Substitutions in a nanobody against Integrator complex subunit 4

The target is Integrator complex subunit 4 from Panpulmonata, possibly a single domain of it: MAAKLKKRALAEFSYVVTEEPPQPVKKLRLIHQATPPVISLNLSSSNSPQETIFLLCKLEESMPIDKEGAEGIYNELVEHLIGERDSIVRCKIISLFARLALVPGFNTQLLADDLLNRLNSETSHKVLSQMLVSAKTVSQMFSPSSPYIQRFMRAAFKNVSNSDHQVRKSCLQLIGCLASCEQQRKDTPASPDWPVSIQEVLTRYISDEDPRVRCSAFEAMACII

The starting nanobody, numbered sequentially along its chain, is: QVQLVESGGGLVQAGGSLRLSCAASGSVSMGNPMGWYRQAPGKQRELVATILRGGHKVYADSVKGRFTISRDNAKNTVYLQMNSLKPEDTAVYYCRHQFNDGEDDLDYWGQGTQVTVSS

Folding the sequences together gives this model.
Amino acid sequence: MAAKLKKRALAEFSYVVTEEPPQPVKKLRLIHQATPPVISLNLSSSNSPQETIFLLCKLEESMPIDKEGAEGIYNELVEHLIGERDSIVRCKIISLFARLALVPGFNTQLLADDLLNRLNSETSHKVLSQMLVSAKTVSQMFSPSSPYIQRFMRAAFKNVSNSDHQVRKSCLQLIGCLASCEQQRKDTPASPDWPVSIQEVLTRYISDEDPRVRCSAFEAMACII
Amino acid sequence: QVQLVESGGGLVQAGGSLRLSCAASGSVSMGNPMGWYRQAPGKQRELVATILRGGHKVYADSVKGRFTISRDNAKNTVYLQMNSLKPEDTAVYYCRHQFNDGEDDLDYWGQGTQVTVSS
């Protein structure tokens, strides 16, 4: 077993050195292009939210590792969202956006812009909460000085007063994550206004009716102190 | 600009354990996302585990409960503790350093370390 694996690894390196391999890459591309199950997900053939969830879970188990595969999956997920009314299915799709951020070569700015845009218009509390969770993951891919950090912070502030406790909790968790980015830039001259505005927002939620929201507010406050 | 050196691979019997290390050097920022991918012969490279700037950890479903990713920021080193190894974990394991600098997505990869699990 080990000797065979070493030989295959060496053959792959030899293949890379060899300028014209006998079409293994071409055949794989043709198979990918011709076989819809991985790229197409077959979501349009689903007859129920439960079947759609099953297909999405299978995708999660075998997420592609190349840019083109991830772009195809992203486009199909976005297309499905347009007509999808089930909040659990929509949450699962939004959670997969965060997994796409980890695919090599995939455009993380595209995901950030998409999530920021969706956060402006989402009306389902369940889905909005999941968007904030996914935004937290995607935001961690960016430099602490990136304009995206401030854009995510503003989106969190717009949503933190939501009537739903899960949305408030998710916002506070995102705020805490983003505020630690600001702390990592402490050697840059800080405005006297920072973190005063963040502290004022968080202080409202230390006394929140929901204990999980209170916990998240305390944890976020710890990131700025 | 970033160099990644993996170590800790080898041959192990099913049920055994290994610990992989990936040391980052060069122009690294402390806490940048780092992780492990693996590629078995004839298969696509797949995510195993990653640790993000804020410490959030993401695992592939196939390794949850068996593998643990951790990081030593002072050494710019990320670790993968692999327990209860199975023959299907046999692969070349690659370290990845990922970062968006506000303009571009930047990816750096190690050379890979072989893990072989005998049945």

All structures here are computed, and each substitution's effect on binding is predicted rather than measured.

The first mutant pairs p.Leu52Arg with p.Gly55Asn in CDR2 and is predicted to be very harmful relative to the starting design, our initial reference. Binder Leu52 lies against target Thr137, Gln140 and Met141, while Gly55 only grazes Gln140. The mutant has no reliable docking. A charge may suit this partly nonpolar patch poorly, though either substitution could be responsible.

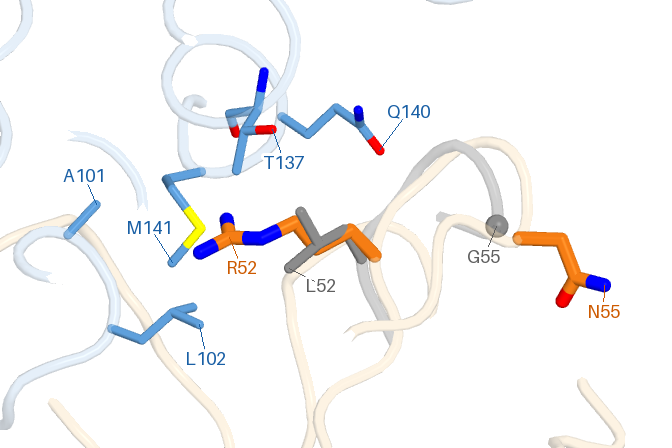
p.Leu52Arg and p.Gly55Asn on the reference pose near target Thr137, Gln140 and Met141, with old side chains gray, new ones orange and target residues blue. In every panel, a dashed line is a polar contact in that particular model; a bond that most other predictions lack is treated as absent in the text.

Combining p.Pro33Tyr in CDR1 with p.Leu52Ala is predicted to be strongly harmful. Both original residues touch target Met141, and the mutant cannot be placed with confidence. Enlarging one side chain while trimming the other may spoil the fit around that methionine.

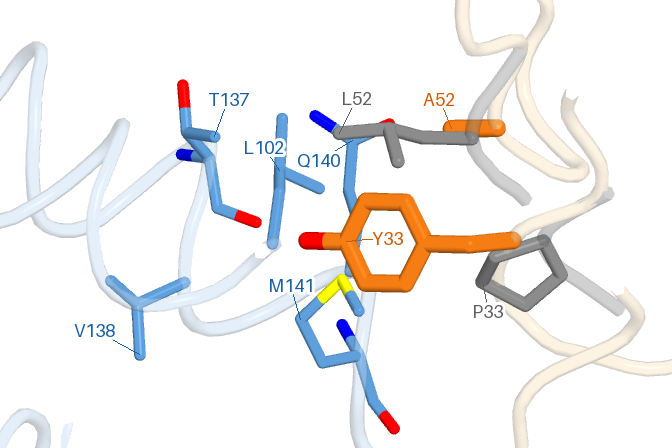
p.Pro33Tyr and p.Leu52Ala on the reference pose near target Thr137, Gln140 and Met141.

In CDR3, p.Arg96Lys with p.Asp101Tyr is predicted to be very harmful. Binder Arg96 hydrogen-bonds to the backbone of target Leu102 and rests against Pro104, whereas Asp101 just brushes target Ser143. Lysine keeps the charge without arginine's flat guanidinium group, but no dependable pose emerges to show which change matters.

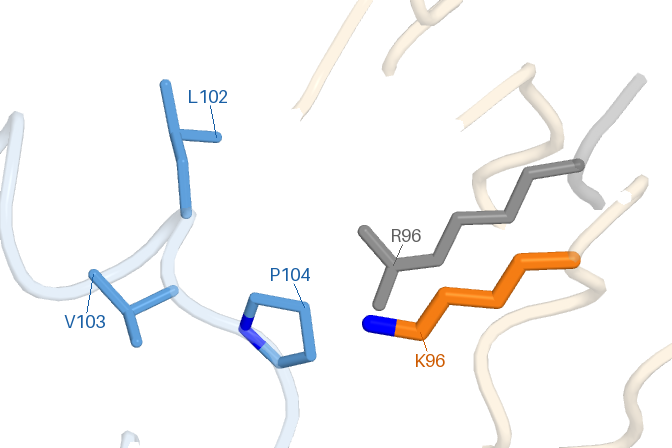
p.Arg96Lys beside target Leu102, Val103 and Pro104.

On its own, p.Arg53His in CDR2 is predicted to be harmful. The arginine bonds to the backbone of target Ser139 and Phe142. Histidine keeps the Phe142 bond and adds bonds to Gln140, but the nanobody shifts, breaking the bonds from binder Gly54 to target Gln140 and from binder Arg96 to target Leu102. Those losses may outweigh the local gains.

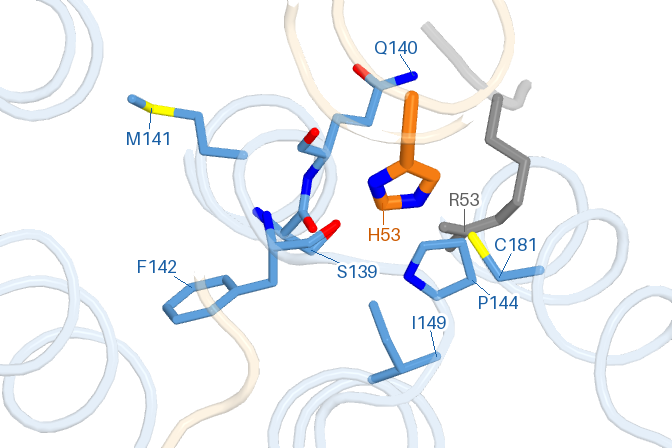
p.Arg53His among target Ser139, Gln140, Phe142 and Cys181.

The CDR3 substitution p.Asn100Tyr is predicted to be severely harmful. The asparagine bonds to target Thr108, lies against Phe142 and pairs its backbone with those of Met141 and Ser143. Tyrosine yields no credible pose, suggesting that its ring cannot fit this closely bonded site.

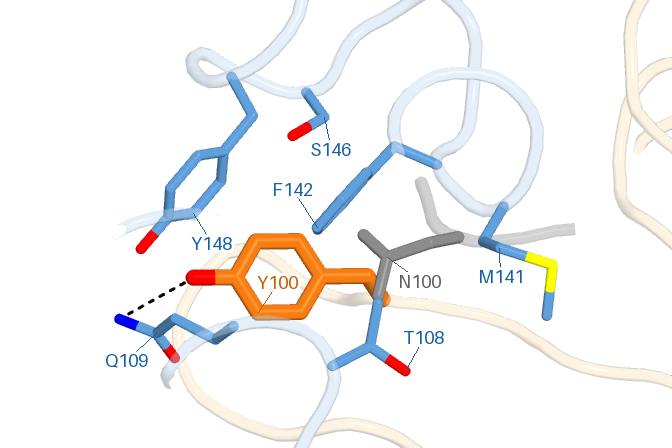
p.Asn100Tyr near target Thr108, Met141 and Phe142.

For p.His56Thr in CDR2, the predicted effect is helpful. Histidine only skims target Thr137 and Gln140. In an adjusted pose, threonine bonds to Gln140 through both its backbone and its side chain, probably because a short, hydroxyl-bearing residue can approach more closely. This mutant becomes the reference.

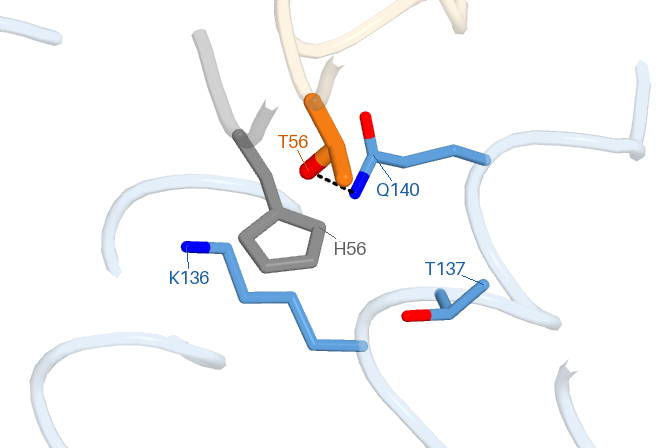
p.His56Thr beside target Lys136, Thr137 and Gln140.

Together, p.Arg96Ala and p.Asp105Gly in CDR3 are predicted to be very harmful. Alanine gives up the contacts with target Leu102 and Pro104, and glycine forfeits the aspartate's hydrogen bonds to target Thr108. As the pose moves, binder Asn100 also loses its hold on target Met141 and Phe142. Removing two side chains plausibly leaves the loop poorly anchored.

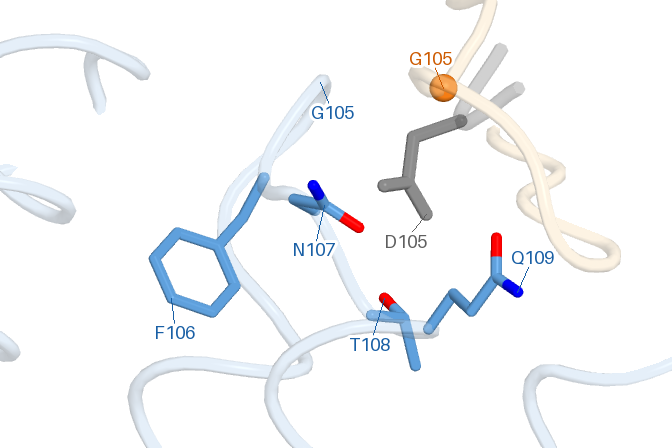
p.Asp105Gly near target Gly105, Phe106 and Thr108.

The pairing of p.Gly54Ala in CDR2 with p.Glu103Tyr in CDR3 is predicted to be helpful. Ala54 retains the backbone bond to target Gln140 and adds contact with Gln140 and Cys177. Where Glu103 hardly reached target Gln109, tyrosine lies against target Pro147, a favorable partner for an aromatic ring. Either gain may offset the bonds that binder Gln98 and Asn100 lose in the shifted pose. Both substitutions enter the reference.

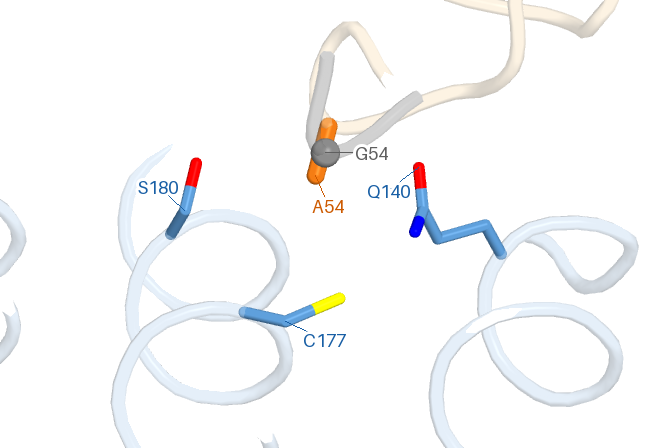
p.Gly54Ala with target Gln140, Cys177 and Ser180.

A mutant carrying p.Arg96Val and p.Gln98Asp in CDR3 is predicted to be strongly harmful. Valine loses the bond to target Leu102 and scarcely reaches Pro104. Asp98 sits closer to target Met141 than glutamine did, but a carboxylate is a poor match for methionine, which may compound the loss.

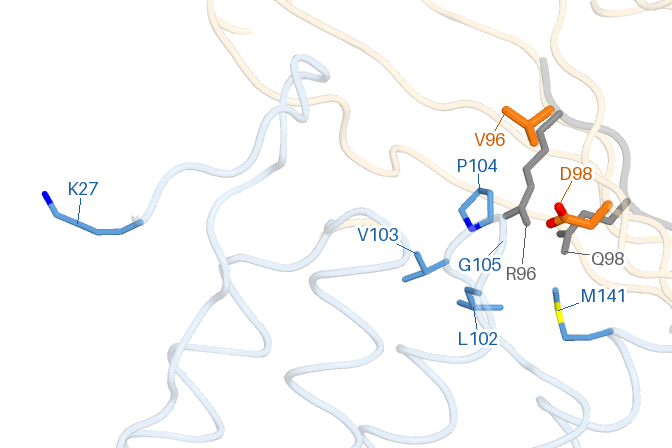
p.Arg96Val and p.Gln98Asp near target Leu102, Pro104 and Met141.

Enlarging a CDR3 ring with p.Tyr103Trp is predicted to be harmful. Tryptophan leaves target Pro147 and makes only marginal contact with Gln109. Although binder Arg53 gains bonds as the pose changes, the result suggests that ring placement matters more here than size.

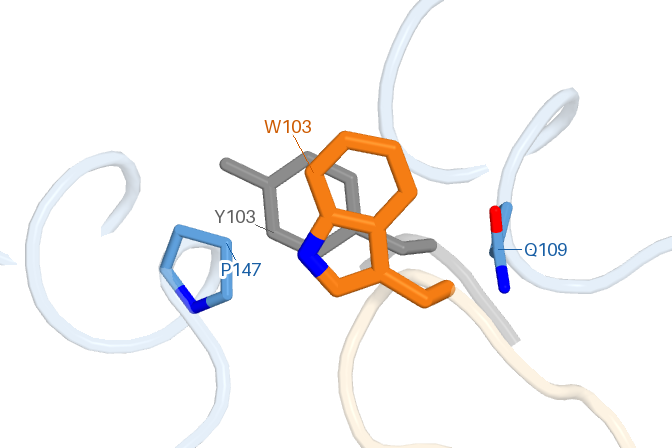
p.Tyr103Trp with target Gln109 and Pro147.

Next, p.Pro33Thr in CDR1 with p.Gly102Ala in CDR3 is predicted to be very harmful. Thr33 stays against target Met141 and adds a bond to the Gln140 backbone. However, Ala102 loses glycine's backbone bond to target Gln109, and binder Thr56 loses a bond to Gln140. Replacing proline and glycine may disturb the shapes of both loops.

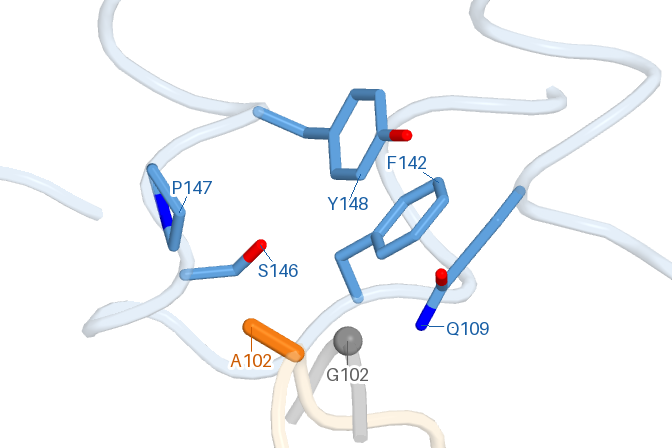
p.Gly102Ala near target Gln109, Phe142 and Tyr148.

The prediction for p.Val58Leu in CDR2 with p.Asp105Trp in CDR3 is severely harmful. Binder Val58 touches target Leu102, and Asp105 now sits only loosely by target Phe106, Thr108 and Gln109. Both replacements add bulk and may crowd the interface, but the mutant gives no trustworthy pose to confirm this.

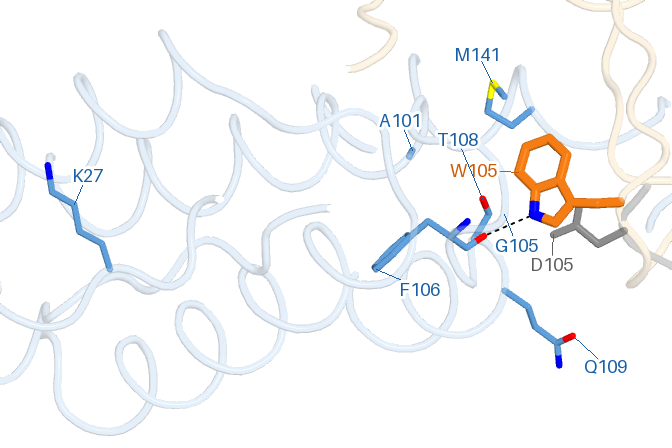
p.Asp105Trp near target Phe106, Thr108 and Gln109.

Two CDR3 lysines, p.Arg96Lys and p.Asn100Lys, are predicted to be very harmful. Lys96 still meets target Pro104 but misses the Leu102 backbone. Lys100 turns to target Met141, abandoning the asparagine's current contacts with Gln109, Phe142 and Ser143. A long, flexible amine appears unable to reproduce that compact network.

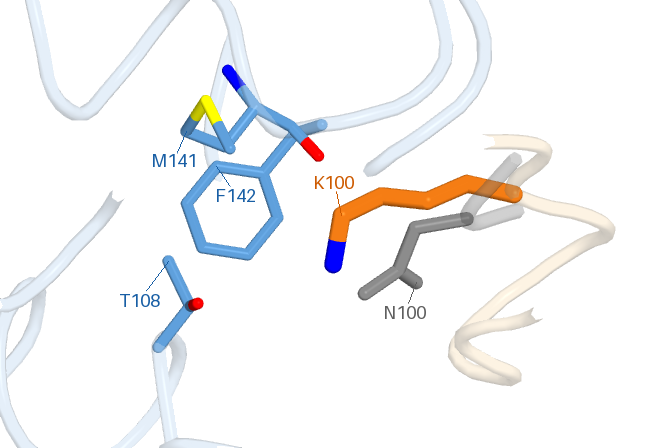
p.Asn100Lys near target Thr108, Met141 and Phe142, with the reference overlaid on the mutant pose.

With p.Leu52Tyr in CDR2 and p.Asn100Ser in CDR3, the predicted effect is strongly harmful, and the docking is unresolved. Tyrosine may be too large for leucine's place against target Thr137 and Gln140, while serine may be too short to reach target Gln109.

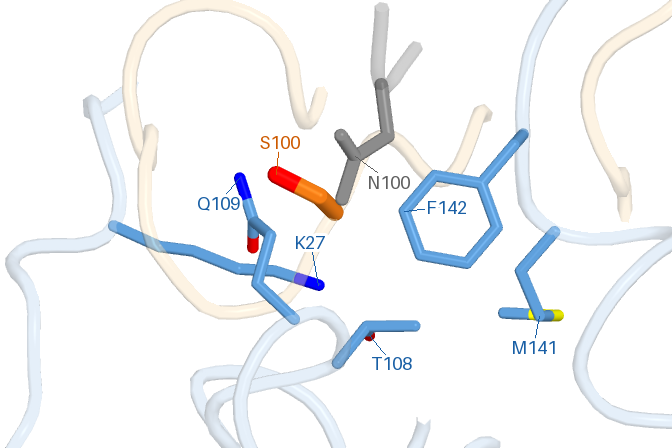
p.Asn100Ser on the reference pose near target Gln109, Met141 and Phe142.

Replacing two glycines, through p.Gly55Tyr in CDR2 and p.Gly102Asp in CDR3, is predicted to be very harmful. Tyr55 gains nothing, remaining at the fringe of target Gln140. Asp102 loses the backbone bond to target Gln109, and nearby binder Asn100 loses its bonds to target Gln109 and Ser143.

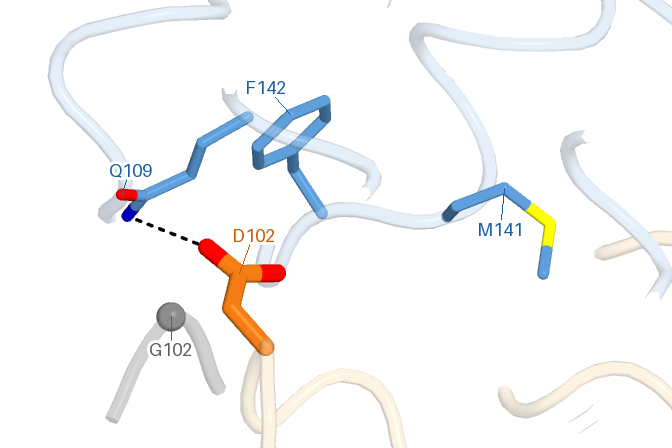
p.Gly102Asp near target Gln109, Met141 and Phe142, with the reference overlaid on the mutant pose.

Alone, p.Gly102Asn is predicted to be strongly harmful. Binder positions 102 and 100 both lose their bonds to target Gln109, and the new side chain only brushes that residue, Pro147 and Tyr148. Alanine, aspartate and asparagine all break the same backbone bond, so this part of CDR3 probably needs glycine's small size or conformational freedom.

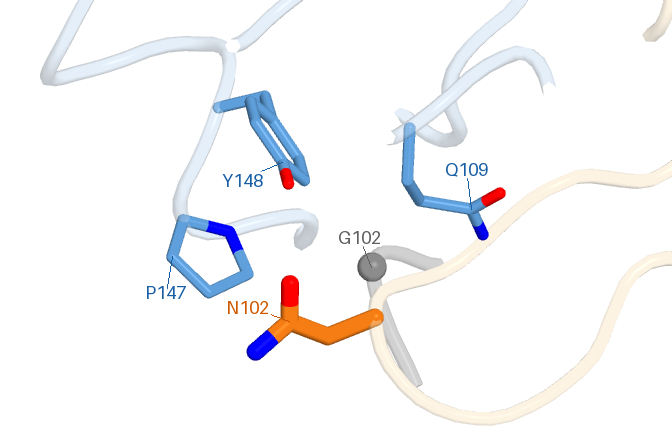
p.Gly102Asn near target Gln109, Pro147 and Tyr148, with the reference overlaid on the mutant pose.

The combination of p.Arg53Thr in CDR2 and p.Asp105Gln in CDR3 is predicted to be helpful. Thr53 keeps arginine's bond to the target Phe142 backbone and adds bonds to the Gln140 backbone. Gln105, longer than aspartate and neutral, turns loose contact into hydrogen bonds with target Phe106 and Thr108. In the shifted pose, binder Asn32 bonds to target Ser143, while binder Thr50, Val58 and Arg96 let go of target Leu102. Histidine at 53 made similar bonds without benefit, so those alone do not explain the gain. Both substitutions are kept.

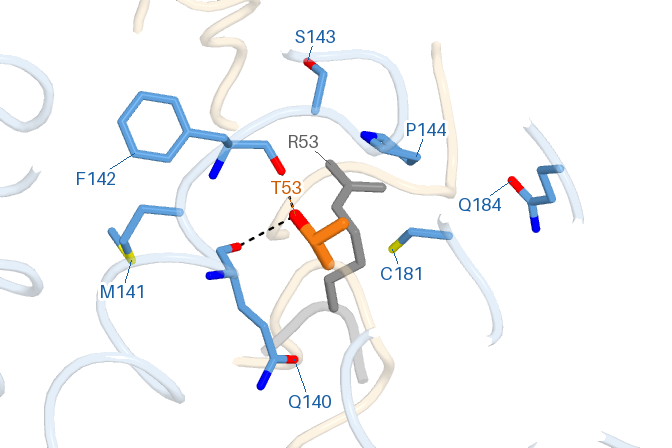
p.Arg53Thr among target Gln140, Phe142, Pro144 and Cys181.

This mutant is the best overall, with a confidently modelled interface and predicted binding far better than at the start. It carries p.Arg53Thr, p.Gly54Ala, p.His56Thr, p.Glu103Tyr and p.Asp105Gln: QVQLVESGGGLVQAGGSLRLSCAASGSVSMGNPMGWYRQAPGKQRELVATILTAGTKVYADSVKGRFTISRDNAKNTVYLQMNSLKPEDTAVYYCRHQFNDGYDQLDYWGQGTQVTVSS

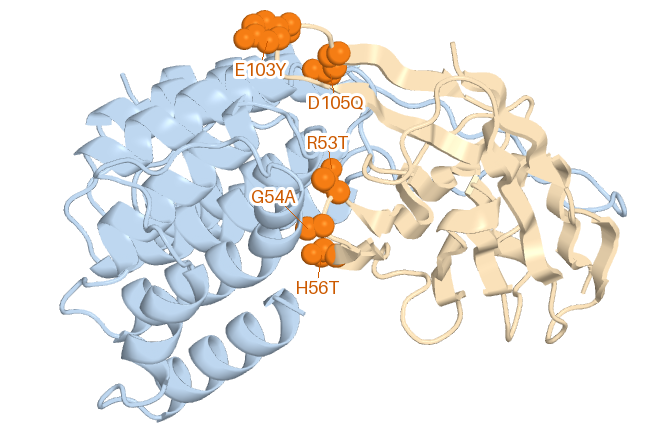
The final complex, with the target pale blue, the nanobody pale orange and side chains that differ from the start as orange spheres.

Against this target, the predictions favor compact CDR2 residues around target Gln140: threonine at binder positions 53 and 56 for hydrogen bonding, and alanine at 54 reaching target Cys177. In CDR3 they favor Asn100 and Gly102, which hold target Gln109 and Ser143, and a neutral amide at 105 bonding to target Phe106 and Thr108. Tyrosine is preferred to tryptophan at 103, although its contact with target Pro147 is not evident in the final pose. Of the kept substitutions, only p.His56Thr was tested alone against the original residue.

The predictions also favor retaining binder Pro33 against target Met141, Leu52 against target Thr137 and Gln140, and Arg96 against target Pro104, though these were only replaced in paired substitutions. Framework Tyr37 and Trp109, never varied, also meet target Pro104. The clearest things to avoid are a side chain at binder position 102, a bulky ring at 100, histidine at 53, and any new local contact that costs established hydrogen bonds without enough in return.